Mutating a minibinder against a GST C-terminal domain-containing protein

The target is a GST C-terminal domain-containing protein from Pseudomonadota.

Target sequence: MVIPPINTIIVQTILLPPERQDETVLGQAQRLLAKSLAPVNEALEGKDYLIGDFSAADIMLGHSCFMSNRLGCVAEEMTNLKGYVQRITERPAFKTAIEMQ

Starting minibinder sequence: SYMKKFLKIVEKMDDKSEDAALLIIGLFDFVLKMGKSKSKKGKKEALKMYKELSEKLEEVENGKISSKKAALKVLKKFAN

Computed backbone of the complex, before any changes:
């Protein structure tokens, strides 16, 4: 599962210099991300990971949700999503990547 | 040196481990920290890494490359 608007937001807010940023592009991506996150939050209801156990299906979704949460794009009421991100970040492999920085 | 240490860890991982993909996700966090630099050079390097990471992660999702192989390619490219 892919949430493409998060990549646009990262590029527009962090990776491009201010003179190359486009507020219209950013605003469109923010609106699309908000619309995309609600169904993802519902799909995670009662599940630790997208299809139950951790699998390849959580690679792109985990990336998108982690980045969305880090940038403050996950609404407070999206508790399934917030729990999902916490479970991803608590896995030993993820901790290894972060702790070596 | 971070990339070289990370490369050594990934080289020891199981070829079929999905945990290598979590390491790739963690690398995005490193790229974001680099991109928060106000220098244009720092942001340009971070953007280059972000594009490469995103391309390899998409290849993993599409089944074109294993998570381990994707991580190795990115780390080898940026370890120097």

All structures and all effects on binding described here are computed, and none is measured.

The first mutant combines V31->H in binder helix 2 with S67->F in helix 4, and it underperforms the starting design in silico by a wide margin. Binder V31 has no lasting contact with the target, while S67 only grazes target I59. The mutant cannot be placed reliably on the target, so its contacts are unknown. A polar ring at 31 or a bulky one at 67 might disturb the binder's fold, but the two effects cannot be separated.

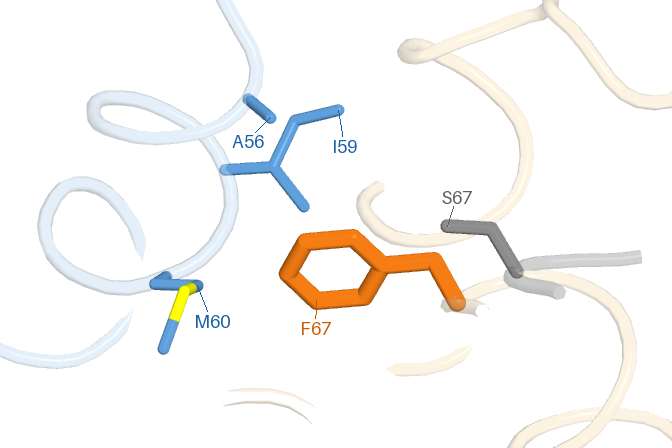
S67->F near target A56, I59 and M60, with the old side chain in gray, the new one in orange and target residues in blue. These views use one predicted model apiece and draw its polar contacts as dashes; the text follows the consensus of the predictions, so the two can differ.

L47->A, in helix 3, brings a predicted gain. Alanine still touches target L15, as leucine does, while binder L23 loses target A93. The contacts do not explain the gain, although a methyl group is evidently enough here. This mutant becomes the running best.

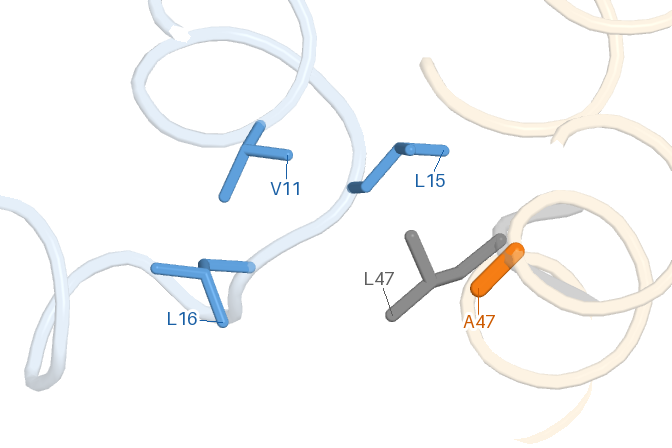
L47->A beside target V11, L15 and L16.

Pairing F30->I in helix 2 with L57->P in helix 3 is predicted to be severely damaging. Binder F30 rests against target Q101, a contact isoleucine does not hold, and proline at 57 keeps target H63 but loses M60. Proline also lacks the amide hydrogen needed within a helix, making distortion plausible, though either mutation could be responsible. Neither is kept.

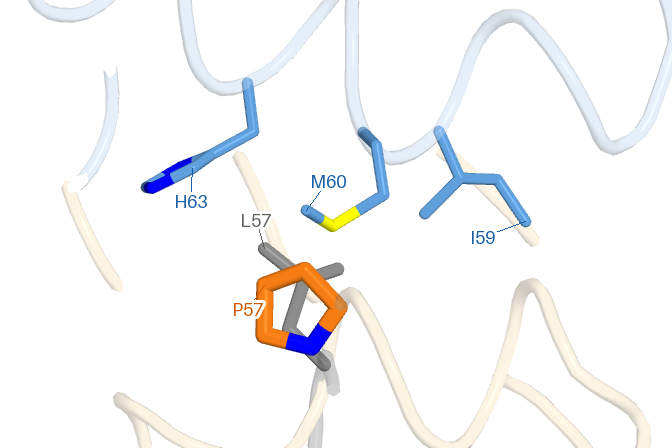
L57->P with target I59, M60 and H63.

With K33->E, in helix 2, the result is a predicted loss, and lysine stays. The lysine donates a hydrogen bond to target Q101, whereas glutamate forms a salt bridge with target R70. Binder L22 and L32 also lose target A93 and I10, respectively. The new ion pair apparently cannot repay these losses, perhaps because binder D29 already pairs with that arginine.

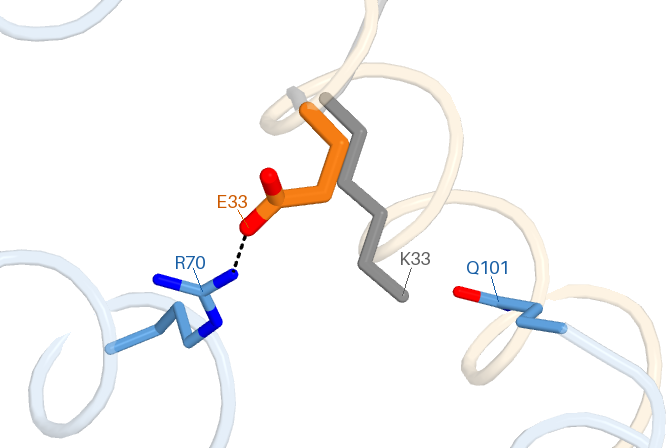
K33->E with target R70 and Q101.

L57->E is predicted to be tolerated, performing about as well as the running best. Leucine lies against target M60 and H63; glutamate gives up the methionine but stays against the histidine and hydrogen-bonds to it. A polar bond thus seems able to offset some lost hydrophobic contact here. With no advantage, the mutation is not adopted.

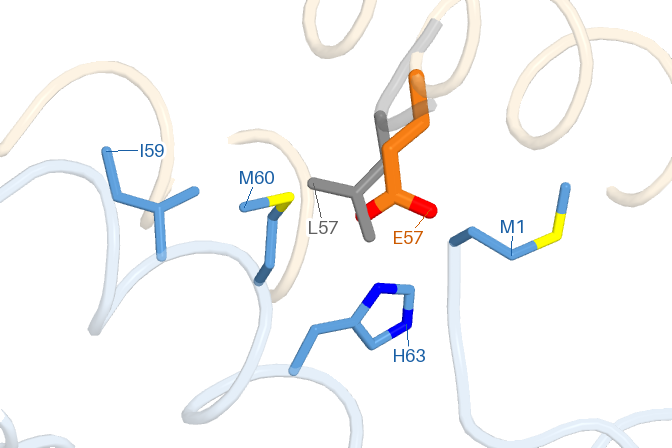
L57->E with target M1, I59, M60 and H63.

A large predicted loss follows Y50->K in helix 3, and the tyrosine is retained. It hydrogen-bonds to target N7 and lies against N7, I10 and L15. The lysine mutant has no dependable modelled arrangement with the target. A flexible, charged side chain is probably a poor substitute for a broad ring on this largely nonpolar patch.

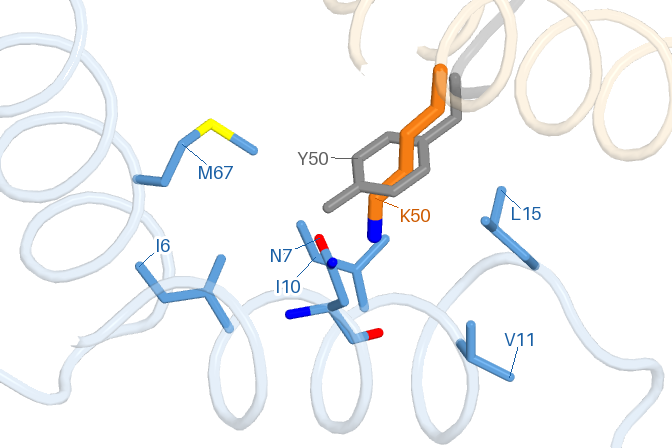
Y50->K, laid onto the earlier design's pose, with target N7, I10, L15 and their neighbors.

E18->P, in helix 2, makes no appreciable difference in silico and is set aside. Glutamate touches target F54 and A56, and proline touches F54 and S55, so the negative charge appears dispensable. Position 18 lies near the start of its helix, where proline is usually easier to accommodate than in the middle.

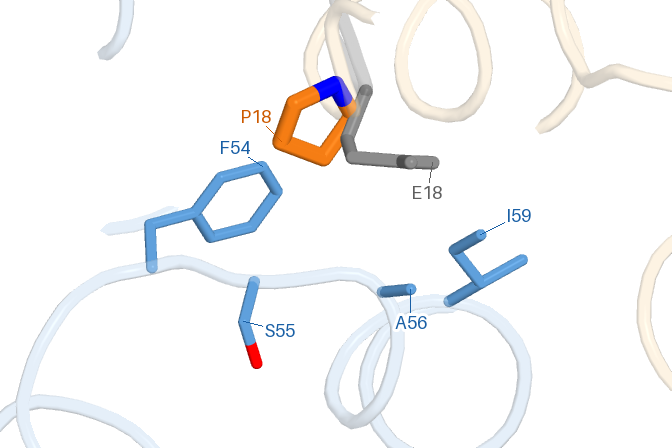
E18->P with target F54, S55, A56 and I59.

The mutant carrying Y2->E in helix 1 and L57->F heavily underperforms the running best in silico, and is discarded. Position 2 trades a glancing contact with target M100 for one with Q101. Phenylalanine at 57 keeps target M60 and H63 and adds I59, which binder V60 loses. The ring may crowd its neighbor, or the glutamate may suit its surroundings poorly; the contacts do not settle which.

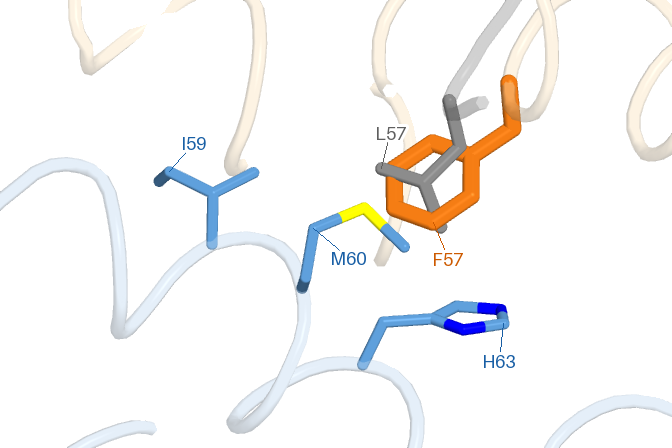
L57->F with target I59, M60 and H63.

M13->Q, in a binder loop, together with L57->N is predicted to be damaging, and both are dropped. Neither residue at 13 engages the target consistently. Asparagine at 57 loses target M60 and only brushes H63. Being shorter than the tolerated glutamate, it may lack the reach for a compensating hydrogen bond, although an indirect effect of the loop mutation remains possible.

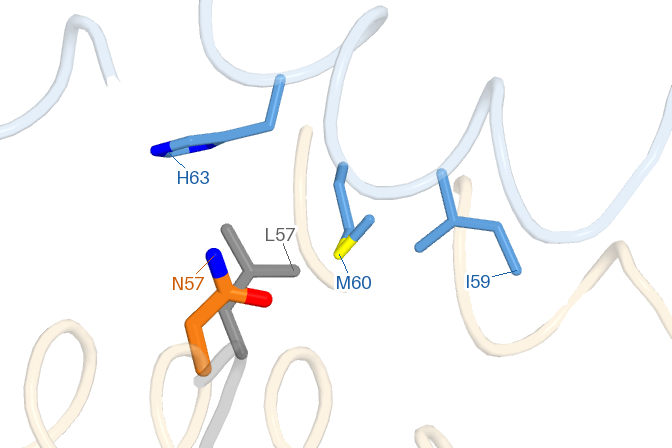
L57->N with target I59, M60 and H63.

F28->M in helix 2 with K43->E in helix 3 gives a steep predicted loss. Binder F28 covers target H63 and M67, while methionine keeps only H63. Binder K43 hydrogen-bonds to the backbone of target I14; glutamate instead touches target L15 and L16 and forms a salt bridge with R20. Binder I25 and D29 both lose target F66, suggesting a shift that costs central packing. The running best is unchanged.

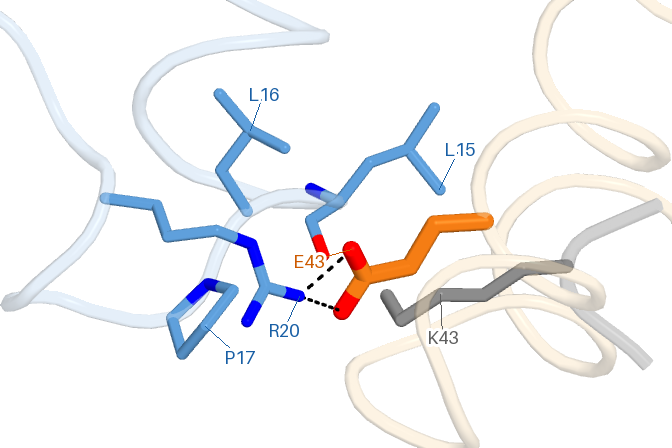
K43->E with target L15, L16, P17 and R20, the old binder laid onto the new pose.

The combination of F6->M in helix 1 and F30->Y is predicted to be strongly advantageous. Methionine keeps the contact with target A97 and adds M100, possibly because a flexible chain adapts better than a rigid ring. Tyrosine, like phenylalanine, rests against target Q101, and binder L23 regains target A93. These modest changes do not fully explain so large a gain, and neither mutation can be credited alone. Both enter the running best.

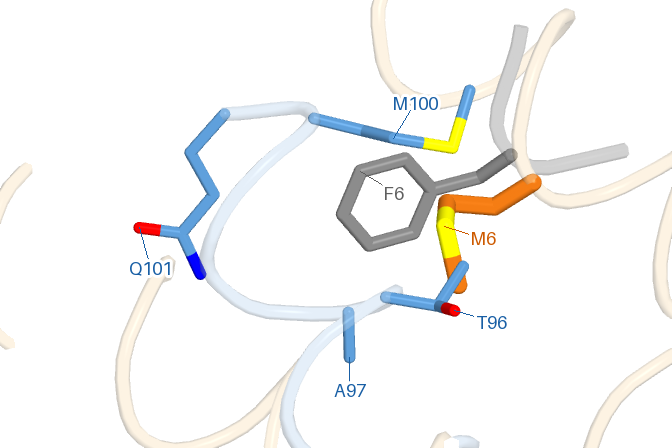
F6->M with target T96, A97, M100 and Q101.

D29->F and L32->W, both in helix 2, are together neutral in silico. Phenylalanine keeps the aspartate's contacts with target F66 and I98, but replaces the salt bridge to R70 with packing against it. Tryptophan retains target I14 and M67 while losing the leucine's contacts with I10 and R70. Contacts elsewhere are both gained and lost. The added bulk brings no net predicted benefit and is not carried forward.

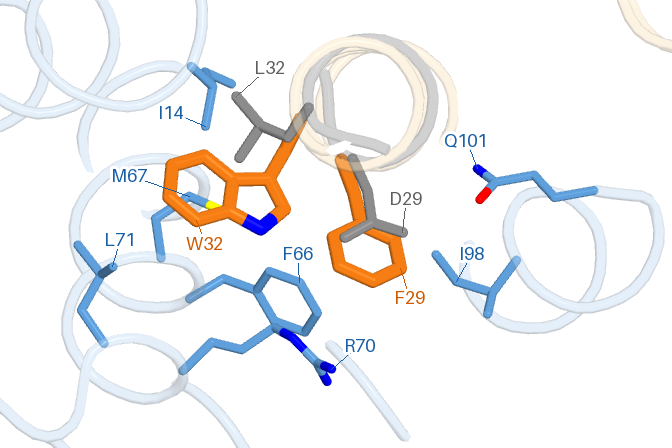
D29->F and L32->W with target I14, F66, M67, R70, I98 and nearby residues.

On its own, K43->E underperforms the running best in silico and is rejected. The hydrogen bond to the backbone of target I14 disappears, leaving only a faint touch. Lysine can donate to a backbone carbonyl and a carboxylate cannot, which plausibly contributes to the predicted loss in both mutants with this glutamate.

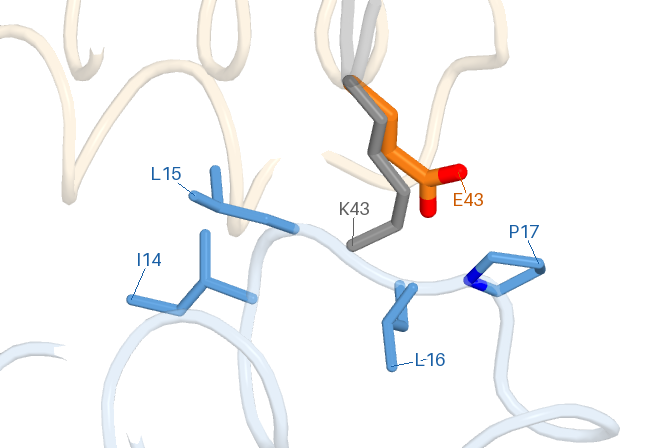
K43->E with target I14, L15, L16 and P17.

A predicted gain comes with I25->F in helix 2. Isoleucine contacts target H63, F66 and F94. Phenylalanine keeps H63 and F94, leaves F66, and reaches F54, I59, G62 and I88. The ring appears to fill a hydrophobic pocket that isoleucine only partly occupies, helped by the absence of a side chain on target G62. Although binder D19 loses its salt bridge with target R91, this mutant is the new running best.

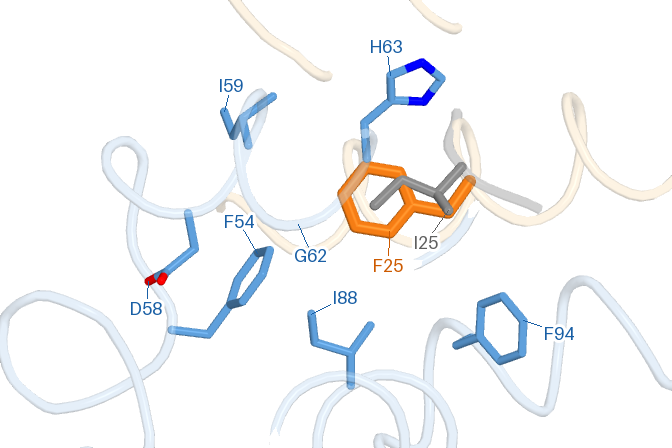
I25->F among target F54, I59, G62, H63, I88 and F94.

E55->K, in helix 3, leaves predicted binding essentially unchanged and is not retained. Neither side chain holds a contact with the target, which probably explains why reversing the charge matters so little.

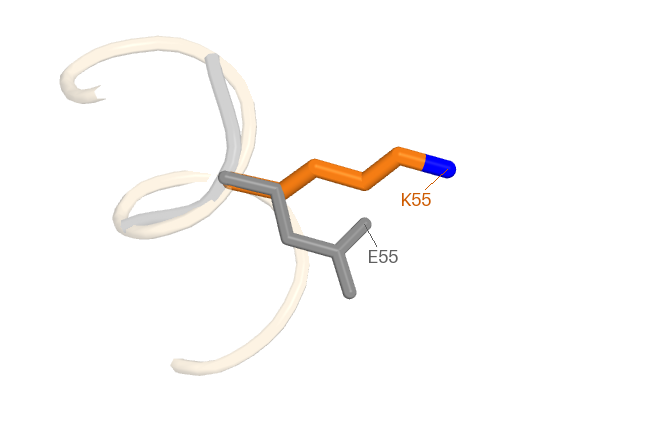
E55->K, with no target residue close enough to be drawn.

The helix 2 mutant L23->V with L32->I outperforms the running best in silico and replaces it. Leucine at 23 lies against target A97, whereas valine only skims A93 and A97. Isoleucine at 32 keeps target I10, M67 and R70 but releases I14. Elsewhere, binder Y2 gains target A97 and binder K5 loses target M100. More compact side chains may let the helix seat better, but the contacts offer no clear explanation and neither mutation is tested alone.

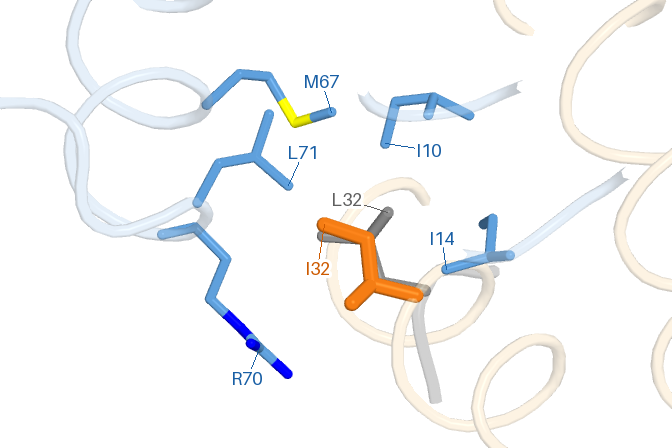
L32->I with target I10, I14, M67, R70 and L71.

Y50->F with V74->I in helix 4 is predicted to be tolerated, without improvement, and is not adopted. Phenylalanine loses the hydrogen bond to target N7 but lies against N7, I10 and L15. Position 74 stays clear of the target with either residue. Set beside the lysine mutant, this suggests that the ring at 50 matters more than its hydroxyl.

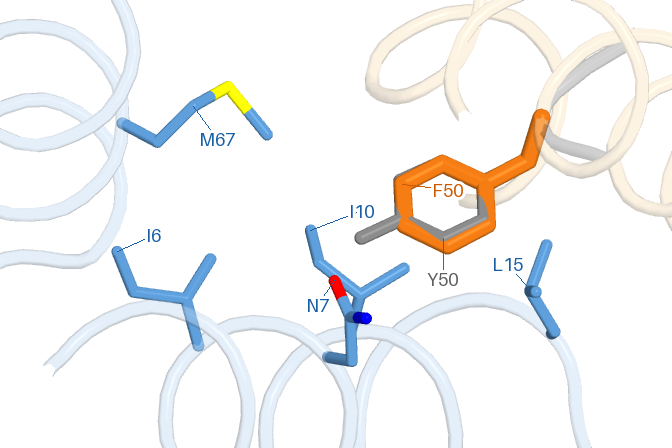
Y50->F with target I6, N7, I10, L15 and M67.

The best design overall carries F6->M, L23->V, I25->F, F30->Y, L32->I and L47->A. It far outperforms the starting design in silico, and its interface is predicted with confidence.

Final sequence: SYMKKMLKIVEKMDDKSEDAALVIFGLFDYVIKMGKSKSKKGKKEAAKMYKELSEKLEEVENGKISSKKAALKVLKKFAN

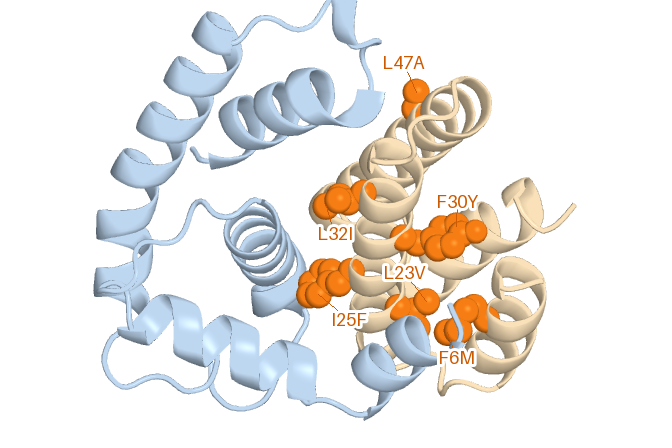
The final complex, with the target in pale blue, the binder in pale orange and side chains that differ from the start as orange spheres.

The predictions favor an interface centered on binder helix 2, with an aromatic ring at 25 in the pocket lined by target F54, I59, G62, H63, I88 and F94. Binder L22 borders this pocket, and F28 covers target H63 and M67. A second ring, tyrosine or phenylalanine at binder position 50, suits target I10 and L15, with alanine preferred to leucine at nearby 47. Around target A97, M100 and Q101, the favored pairing is binder M6 with Y30. Binder V23 and I32 are likewise supported only as a pair.

Among polar contacts, the predictions favor lysines at binder 33 and 43, donating hydrogen bonds to target Q101 and the backbone of I14. Binder position 57 accepts leucine or glutamate against target H63, while 18 tolerates proline and 55 either charge. The predictions argue against glutamate at 33 or 43 and lysine at 50, and, less certainly because each comes with another mutation, against proline, phenylalanine or asparagine at 57. Overall, they favor filling the hydrophobic pocket and preserving these hydrogen bond donors over adding salt bridges.